Target, an AAA ATPase from the Terrabacteria group (possibly a single domain of it): MIISEVSQGQKAPYSVSGTVLTVGTVAIDLQERQQSVQNVVNVCLDNQLQTMAEGLGAWYVATIVIPPRQRQLTPTGELDEDENEIMTEIGLPLDTNRVELRLWGLPQAYNQESIPEESNEEVSE

Starting design, a 92-residue minibinder: GIYRFKIKSKKYGDKEIIIDLDKDELTLKRNGKIEQIFNGKLLERIAKDQFGDKATLKKLASLLRQSSRFIVALYYLVKTGKIKSKSIIINN

Predicted structure:
């Protein structure tokens, strides 16, 4: 896995088990999320800068870049009318070494007392 | 060059963003104190991954309340020359 630091400071803890990346309390199955094109998955803090969740939020905790699924041409074992091998494409499993984890520095409010939640204050981000 | 952005907000407090293109750095200050210093090369890569080459000033305004996304977009617009002024005040 390629690790990059976007800013200095304390980062969320992370671990990899098989194809599952955990950032703080958020688990992401990287192989399940891999697509035919690059897939960017974000882990963010909520508006109170306290809870980590996947998706958009007030502050990036991590930006995860999952590369496109690799494919391999593989002979079918059959020949066409011109005696050429008939080929097929097989999708390869995720190589987690190609995944980039971009870690953002945690804001100071995350490491301090919780900010009280205010009713009726909702923010679209 | 060096670009300075002052972002004023009664609800969220004032912040200042300083972009130094010679160092490839973005400094975030809040209430006069340095909060974080960002790697500009990574901000540029993140911008390309999330906005592609279609980052615009209109998109930037919509991100004012999403501080980390605003930082990424702002750096990219300065880096690509879409923002030419070296000192700007933004009211939020």
């Amino acid at each position: 896995m390629i690790i990059s630091e976007v800013s200095q400071g304390q980062k969320a803890p992370y671990s990899v088990s098989g194809t599952v990346l955990t950032v703080g309390t958020v688990a992401i199955d990287l192989q399940e999320r891999q697509q035919s094109v690059q897939n960017v998955v974000n882990v963010c803090l909520d508006n109170q800068l306290q809870t980590m969740a996947e998706g958009l939020g007030a502050w990036y905790v991590a930006t995860i870049v999952i590369p496109p699924r690799q494919r391999q041409l593989t002979p079918t074992g059959e020949l066409d009318e011109d005696e050429n091998e008939i080929m097929t494409e097989i999708g390869l499993p995720l190589d987690t070494n190609r995944v980039e984890l971009r870690l953002w520095g945690l804001p100071q409010a995350y490491n301090q007392e919780s900010i009280p939640e205010e009713s009726n204050e909702e923010v679209s981000e | 060059g060096i670009y300075r952005f002052k972002i004023k907000s009664k609800k969220y407090g004032d912040k200042e963003i300083i972009i130094d293109l010679d160092k490839d750095e973005l400094t975030l200050k809040r209430n006069g104190k340095i909060e974080q210093i960002f790697n500009g090369k990574l901000l540029e890569r993140i911008a390309k991954d999330q906005f592609g080459d279609k980052a615009t000033l209109k998109k930037l305004a919509s991100l004012l309340r999403q501080s980390s996304r605003f930082i990424v977009a702002l750096y990219y617009l300065v880096k690509t020359g879409k923002i030419k002024s070296k000192s700007i005040i933004i009211n939020n």

All structures and binding effects described here were computed, and none is an experimental finding.

The site combined an aromatic patch (target Trp59, Tyr60 and Trp104), an N-terminal stretch around target Val6 and Ser7, and a charged pair (target Glu100 and Arg102). The binder's third helix covered the patch, its fourth strand followed the N-terminal stretch, and its first helix formed salt bridges with the pair. Each design carried substitutions in the current lead, initially the starting binder, and was compared with it.

The predicted verdict on Ile37→Met with Val72→Ala was greatly reduced binding. Ile37, in the fourth strand, had only grazed target Val6, Ser7 and Gln8, while Val72, in the third helix, had rested against target Trp104. No reliable complex emerged. Alanine may have been too small to cover the tryptophan, although neither substitution was tested alone.

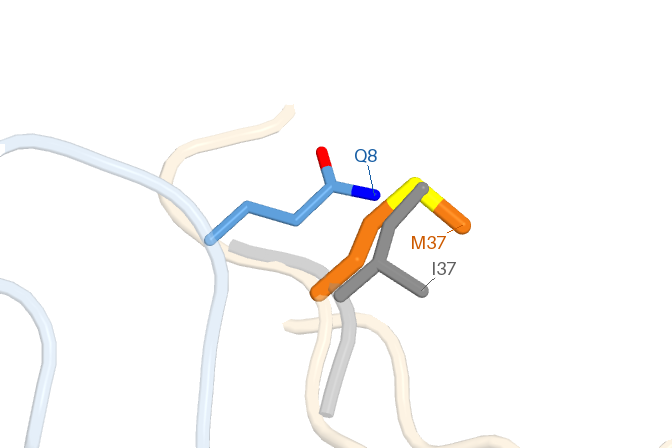
Ile37→Met near target Gln8, with the old side chain gray, the new one orange and target residues blue. In every panel, a dashed line is a polar contact in that particular model; only those that persist from model to model count as bonds in the text.

With Leu42→Ile and Arg45→Lys in the first helix, predicted binding was about the same, and the current lead was kept. Isoleucine preserved leucine's contacts with target Ser4 and Val6, though not Glu5. Lysine lost arginine's salt bridge to target Glu100, suggesting that this bridge was dispensable here.

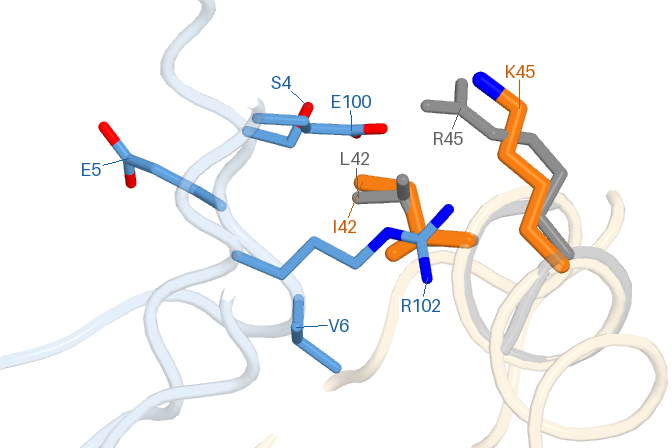
Leu42→Ile and Arg45→Lys with target Ser4, Val6, Glu100 and Arg102.

Glu35→Pro, Phe38→Tyr and Leu42→Glu gave a far worse predicted binder. Glu35 had brushed target Pro107 and Gln108, Phe38 had nestled among target Ser7, Trp59 and Trp104, and Leu42 had lain along target Ser4 to Val6. The variant could not be placed confidently. Proline can disrupt a strand, and the added hydroxyl and charge may have been costly to bury.

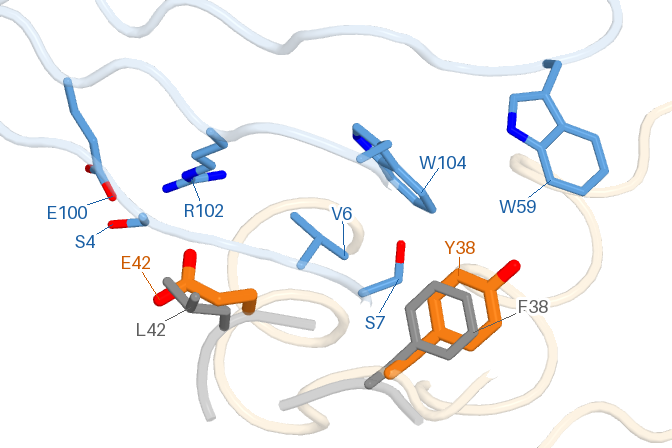
Phe38→Tyr and Leu42→Glu with target Val6, Ser7, Trp59 and Trp104.

For Leu28→Asn, Ile37→Leu and Arg69→Tyr, the computed verdict was much weaker binding. Leu28, in the third strand, and Ile37 had made only glancing contacts, whereas Arg69, in the third helix, had leaned on target Leu56 and Tyr60. Without a dependable pose, the cause remained unresolved.

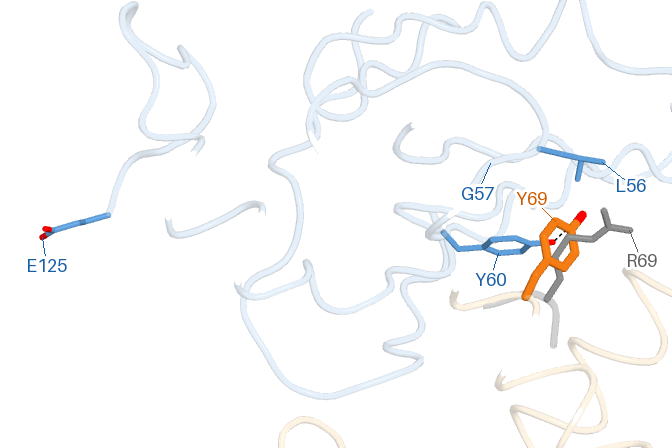
Arg69→Tyr with target Leu56, Gly57 and Tyr60.

When Gln36→Asp and Ser68→Thr were made, predicted binding improved, and this design became the current lead. In the fourth strand, Asp36 kept the hydrogen bond to target Ser7 and exchanged contact with target Gly105 for bonds to the backbone of target Gln8 and Gly9. A short carboxylate is well suited to accepting such bonds from a loop. In the third helix, Thr68 retained serine's packing on the aromatic patch and its bond to the target Tyr60 backbone. Binder Ile37 gained a backbone pairing with target Gln8, while hydrogen bonds to target Gln38 and Asn42 disappeared. Closer attachment of the strand may explain the gain, but neither substitution was isolated.

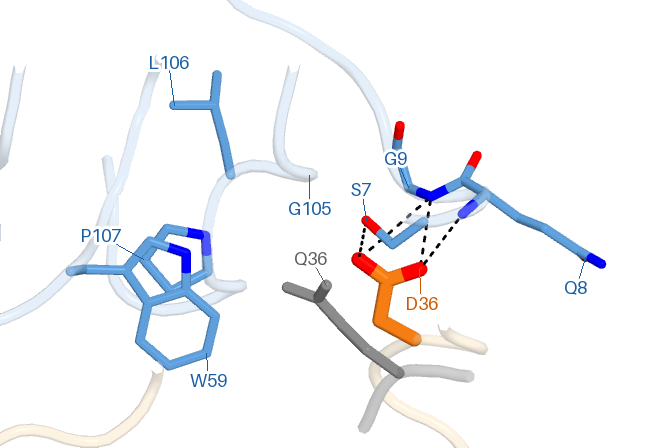
Gln36→Asp with target Ser7, Gln8, Gly9 and Gly105.

Arg45→Tyr with Thr68→Tyr produced a far poorer binder in the prediction. Arg45 had paired with target Glu100, and Thr68 had sat against the aromatic patch. No trustworthy pose resulted; besides the lost charge, a tyrosine ring may have overfilled the space occupied by threonine.

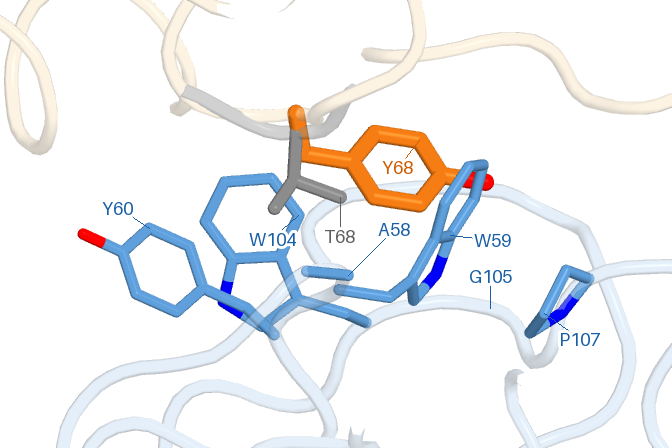
Thr68→Tyr laid onto the earlier pose, with target Trp59, Tyr60 and Trp104.

The verdict on Glu35→Leu, Phe38→His and Asp49→Gln was a large predicted loss of binding. Glu35 had hydrogen-bonded to the target Gln108 backbone, Phe38 had contacted target Ser7 and Trp104, and Asp49, in the first helix, had formed a salt bridge with target Arg102. The new arrangement was uncertain, but each replacement plausibly weakened one of these interactions.

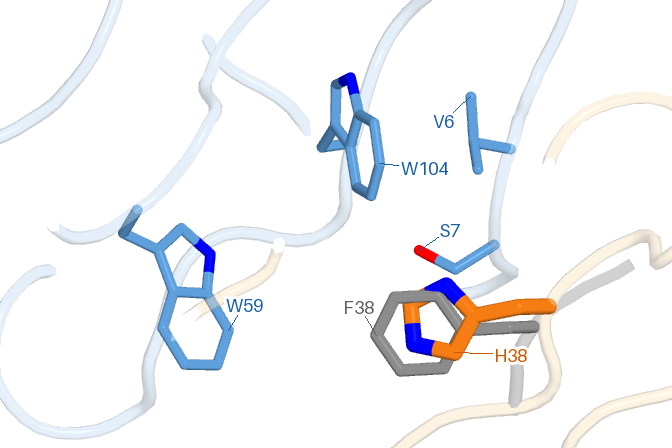
Phe38→His with target Val6, Ser7, Trp59 and Trp104.

With Leu28→Met and Leu42→Val, modelled binding was severely compromised. Met28 lost leucine's faint contact with target Trp59, and position 42 moved from target Ser4 to Val6 and Arg102. The binder shifted, detaching its Glu35 from target Gln108 and its Asp36 from target Gly9. These distant losses may have mattered more than the local changes.

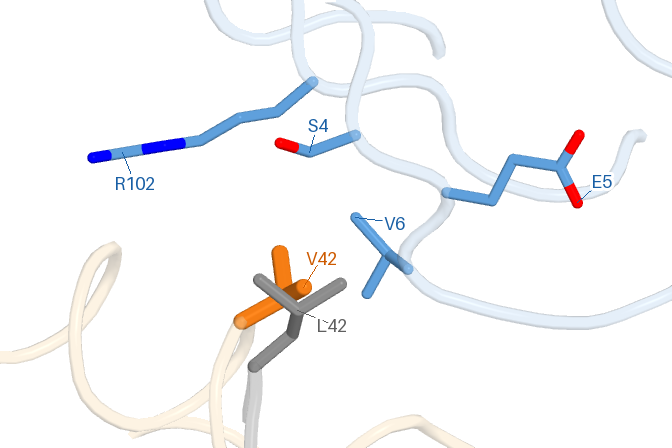
Leu42→Val with target Ser4, Glu5, Val6 and Arg102.

Glu35→Gln with Ile37→His yielded a much weaker predicted binder. The original residues had held the fourth strand against target Gln108 and Gln8, respectively. Histidine could in principle make the same backbone bond as isoleucine, so side-chain fit or the lost charge may have been responsible, but there was no reliable structure to check.

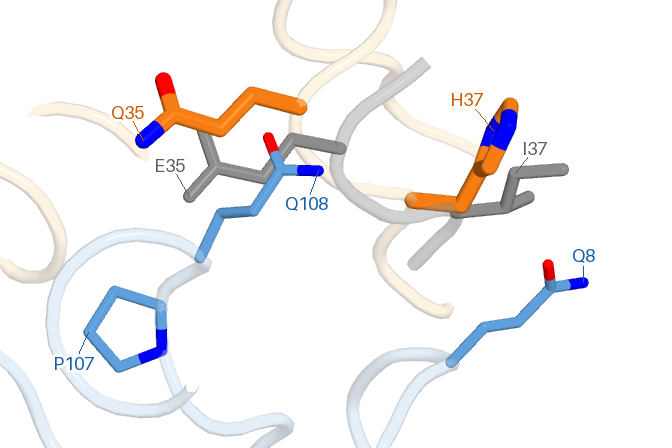
Ile37→His and Glu35→Gln with target Gln8, Pro107 and Gln108.

For Glu35→Leu and Thr68→His, the predicted verdict was sharply reduced binding. Leu35 made no lasting contact, giving up the hydrogen bond and packing at target Gln108. His68 kept both target tryptophans and the target Tyr60 backbone bond, and added a backbone pairing with target Ala58, but no longer packed against Tyr60. Either the lost polar anchor or the bulkier ring could have contributed.

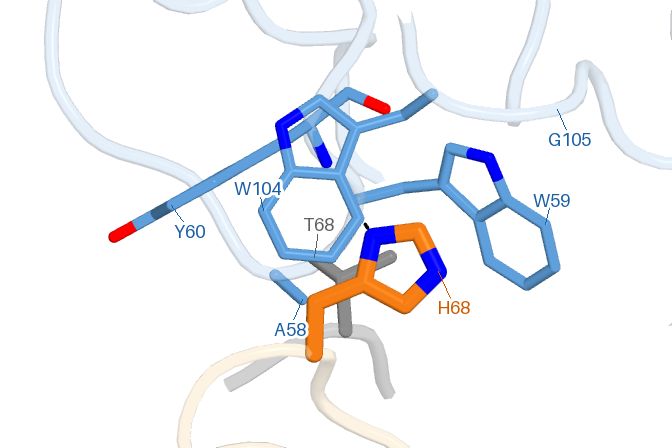
Thr68→His with target Ala58, Trp59, Tyr60 and Trp104.

Once Glu35→Phe, Leu42→Ala and Leu43→Phe were introduced, expected binding fell steeply. The replaced residues had contacted target Gln108, Ser4 and Trp104, respectively, and the variant found no convincing placement. Phenylalanine offered no side-chain hydrogen bond at position 35, and shrinking one first-helix leucine while enlarging its neighbour may have spoiled the fit.

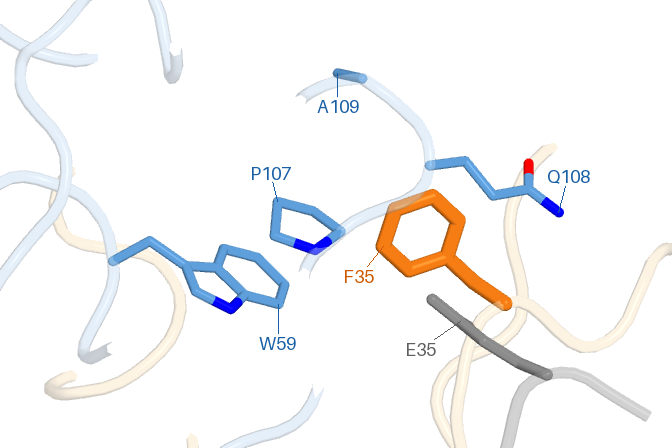
Glu35→Phe with target Trp59, Pro107 and Gln108.

Leu28→Met with Asp36→Tyr made a far worse binder by prediction. Met28 again had no steady partner. Tyr36 lay against target Trp59 and Pro107, abandoning aspartate's hydrogen bonds to target Ser7, Gln8 and Gly9. Binder Glu35 and Ile37 also lost their hydrogen bonds to the target. The new packing, and restored bonds to target Gln38 and Asn42, apparently could not compensate for the loosened strand.

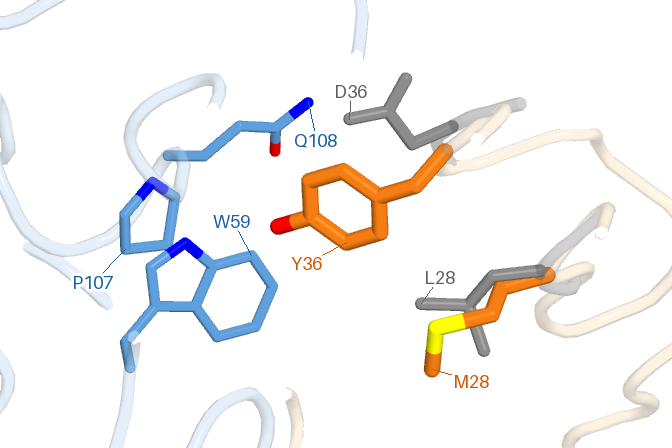
Asp36→Tyr and Leu28→Met with target Trp59, Pro107 and Gln108, the old binder laid onto the new pose.

The computed verdict on Leu28→Asn with Gln66→Leu was much poorer binding. Leu28 had scarcely reached target Trp59, and the loop residue Gln66 had only skimmed target Ala58. These contacts did not explain the result, and no credible pose was obtained. A polar residue at position 28 might have disturbed the binder's own fold.

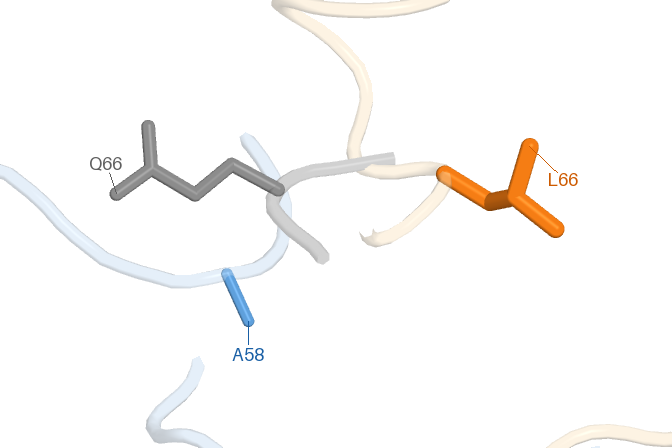
Gln66→Leu laid onto the earlier pose, beside target Ala58.

With Asp49→Tyr and Arg69→Ile, predicted binding was badly impaired. Asp49 had paired with target Arg102, and Arg69 had rested on target Tyr60. The complex could not be modelled confidently. Removing the carboxylate, or placing a β-branched residue at this point in the third helix, may have been responsible.

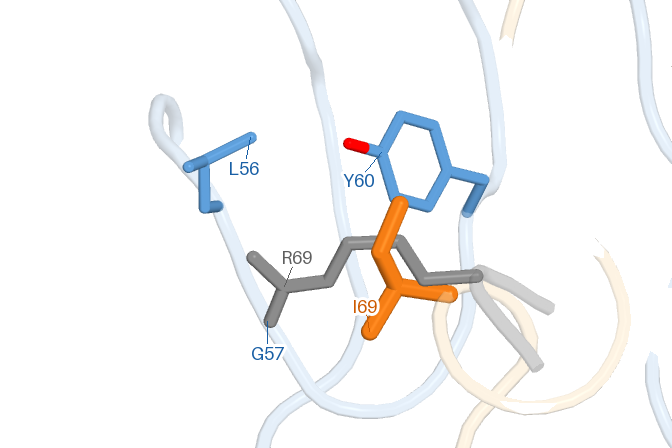
Arg69→Ile with target Leu56, Gly57 and Tyr60.

Leu42→Ile with Ile46→Thr gave a better predicted binder, which became the current lead. Ile42 extended leucine's contact with target Ser4 to Val6 and Arg102. One helical turn away, Ile46 had packed against target Val6, Arg102 and Trp104; threonine kept the tryptophan contact and hydrogen-bonded to the arginine. Binder Arg45 and Asp49 gained hydrogen bonds to target Ser4 and Gln38, respectively. A small polar partner probably suited the charged arginine, although the two substitutions were not separated.

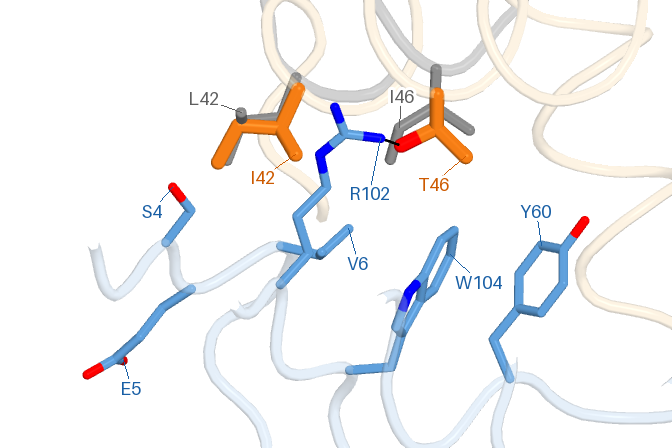
Leu42→Ile and Ile46→Thr with target Ser4, Val6, Arg102 and Trp104.

The predicted verdict on Gln66→Tyr, Ser67→Leu and Arg69→Gln was improved binding, and all three were carried forward. Where glutamine had hardly touched the target, Tyr66 lay against target Leu56 and Gly57. Leu67 replaced serine's packing on target Ala58 with a backbone pairing, and Gln69 preserved the contact with target Tyr60. Binder Leu28 settled against target Trp59, while binder Ile42 left target Ser4. Fuller coverage beside the aromatic patch plausibly explained the joint gain.

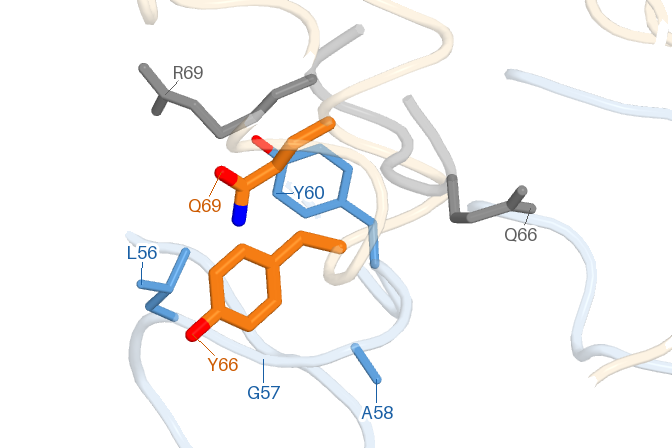
Arg69→Gln and Gln66→Tyr with target Leu56, Gly57, Ala58 and Tyr60.

This design was the best overall, with a confidently modelled interface and far better predicted binding than the start. It combined Gln36→Asp, Leu42→Ile, Ile46→Thr, Gln66→Tyr, Ser67→Leu, Ser68→Thr and Arg69→Gln.

Final design: GIYRFKIKSKKYGDKEIIIDLDKDELTLKRNGKIEDIFNGKILERTAKDQFGDKATLKKLASLLRYLTQFIVALYYLVKTGKIKSKSIIINN

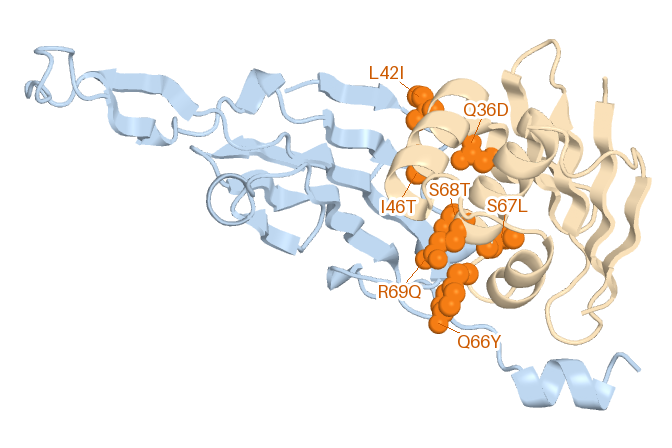
The final complex, with the target pale blue, the binder pale orange and side chains that differ from the start as orange spheres.

The predictions favored three binder segments at the interface, with individual preferences inferred from grouped substitutions. In the fourth strand, they favored acidic hydrogen-bond acceptors at positions 35 and 36, facing target Gln108 and the Ser7 to Gly9 loop. Binder Ile37 and Asn39 supplied backbone pairing, and Phe38 a nonpolar ring against target Trp104.

In the first helix, they favored aliphatic residues at positions 42 and 43, against target Val6 and Trp104, with a small hydroxyl at 46 and a carboxylate at 49 for target Arg102. Around the third helix, they favored an aromatic residue at 66, leucine at 67 and glutamine at 69, with compact Thr68 and nonpolar Val72 on the target's aromatic patch.

Predicted binding fell sharply in designs that placed rings at binder position 36 or 68, removed the acid at 35 or 49, shortened Val72, or replaced Leu28, Ile37 or Phe38.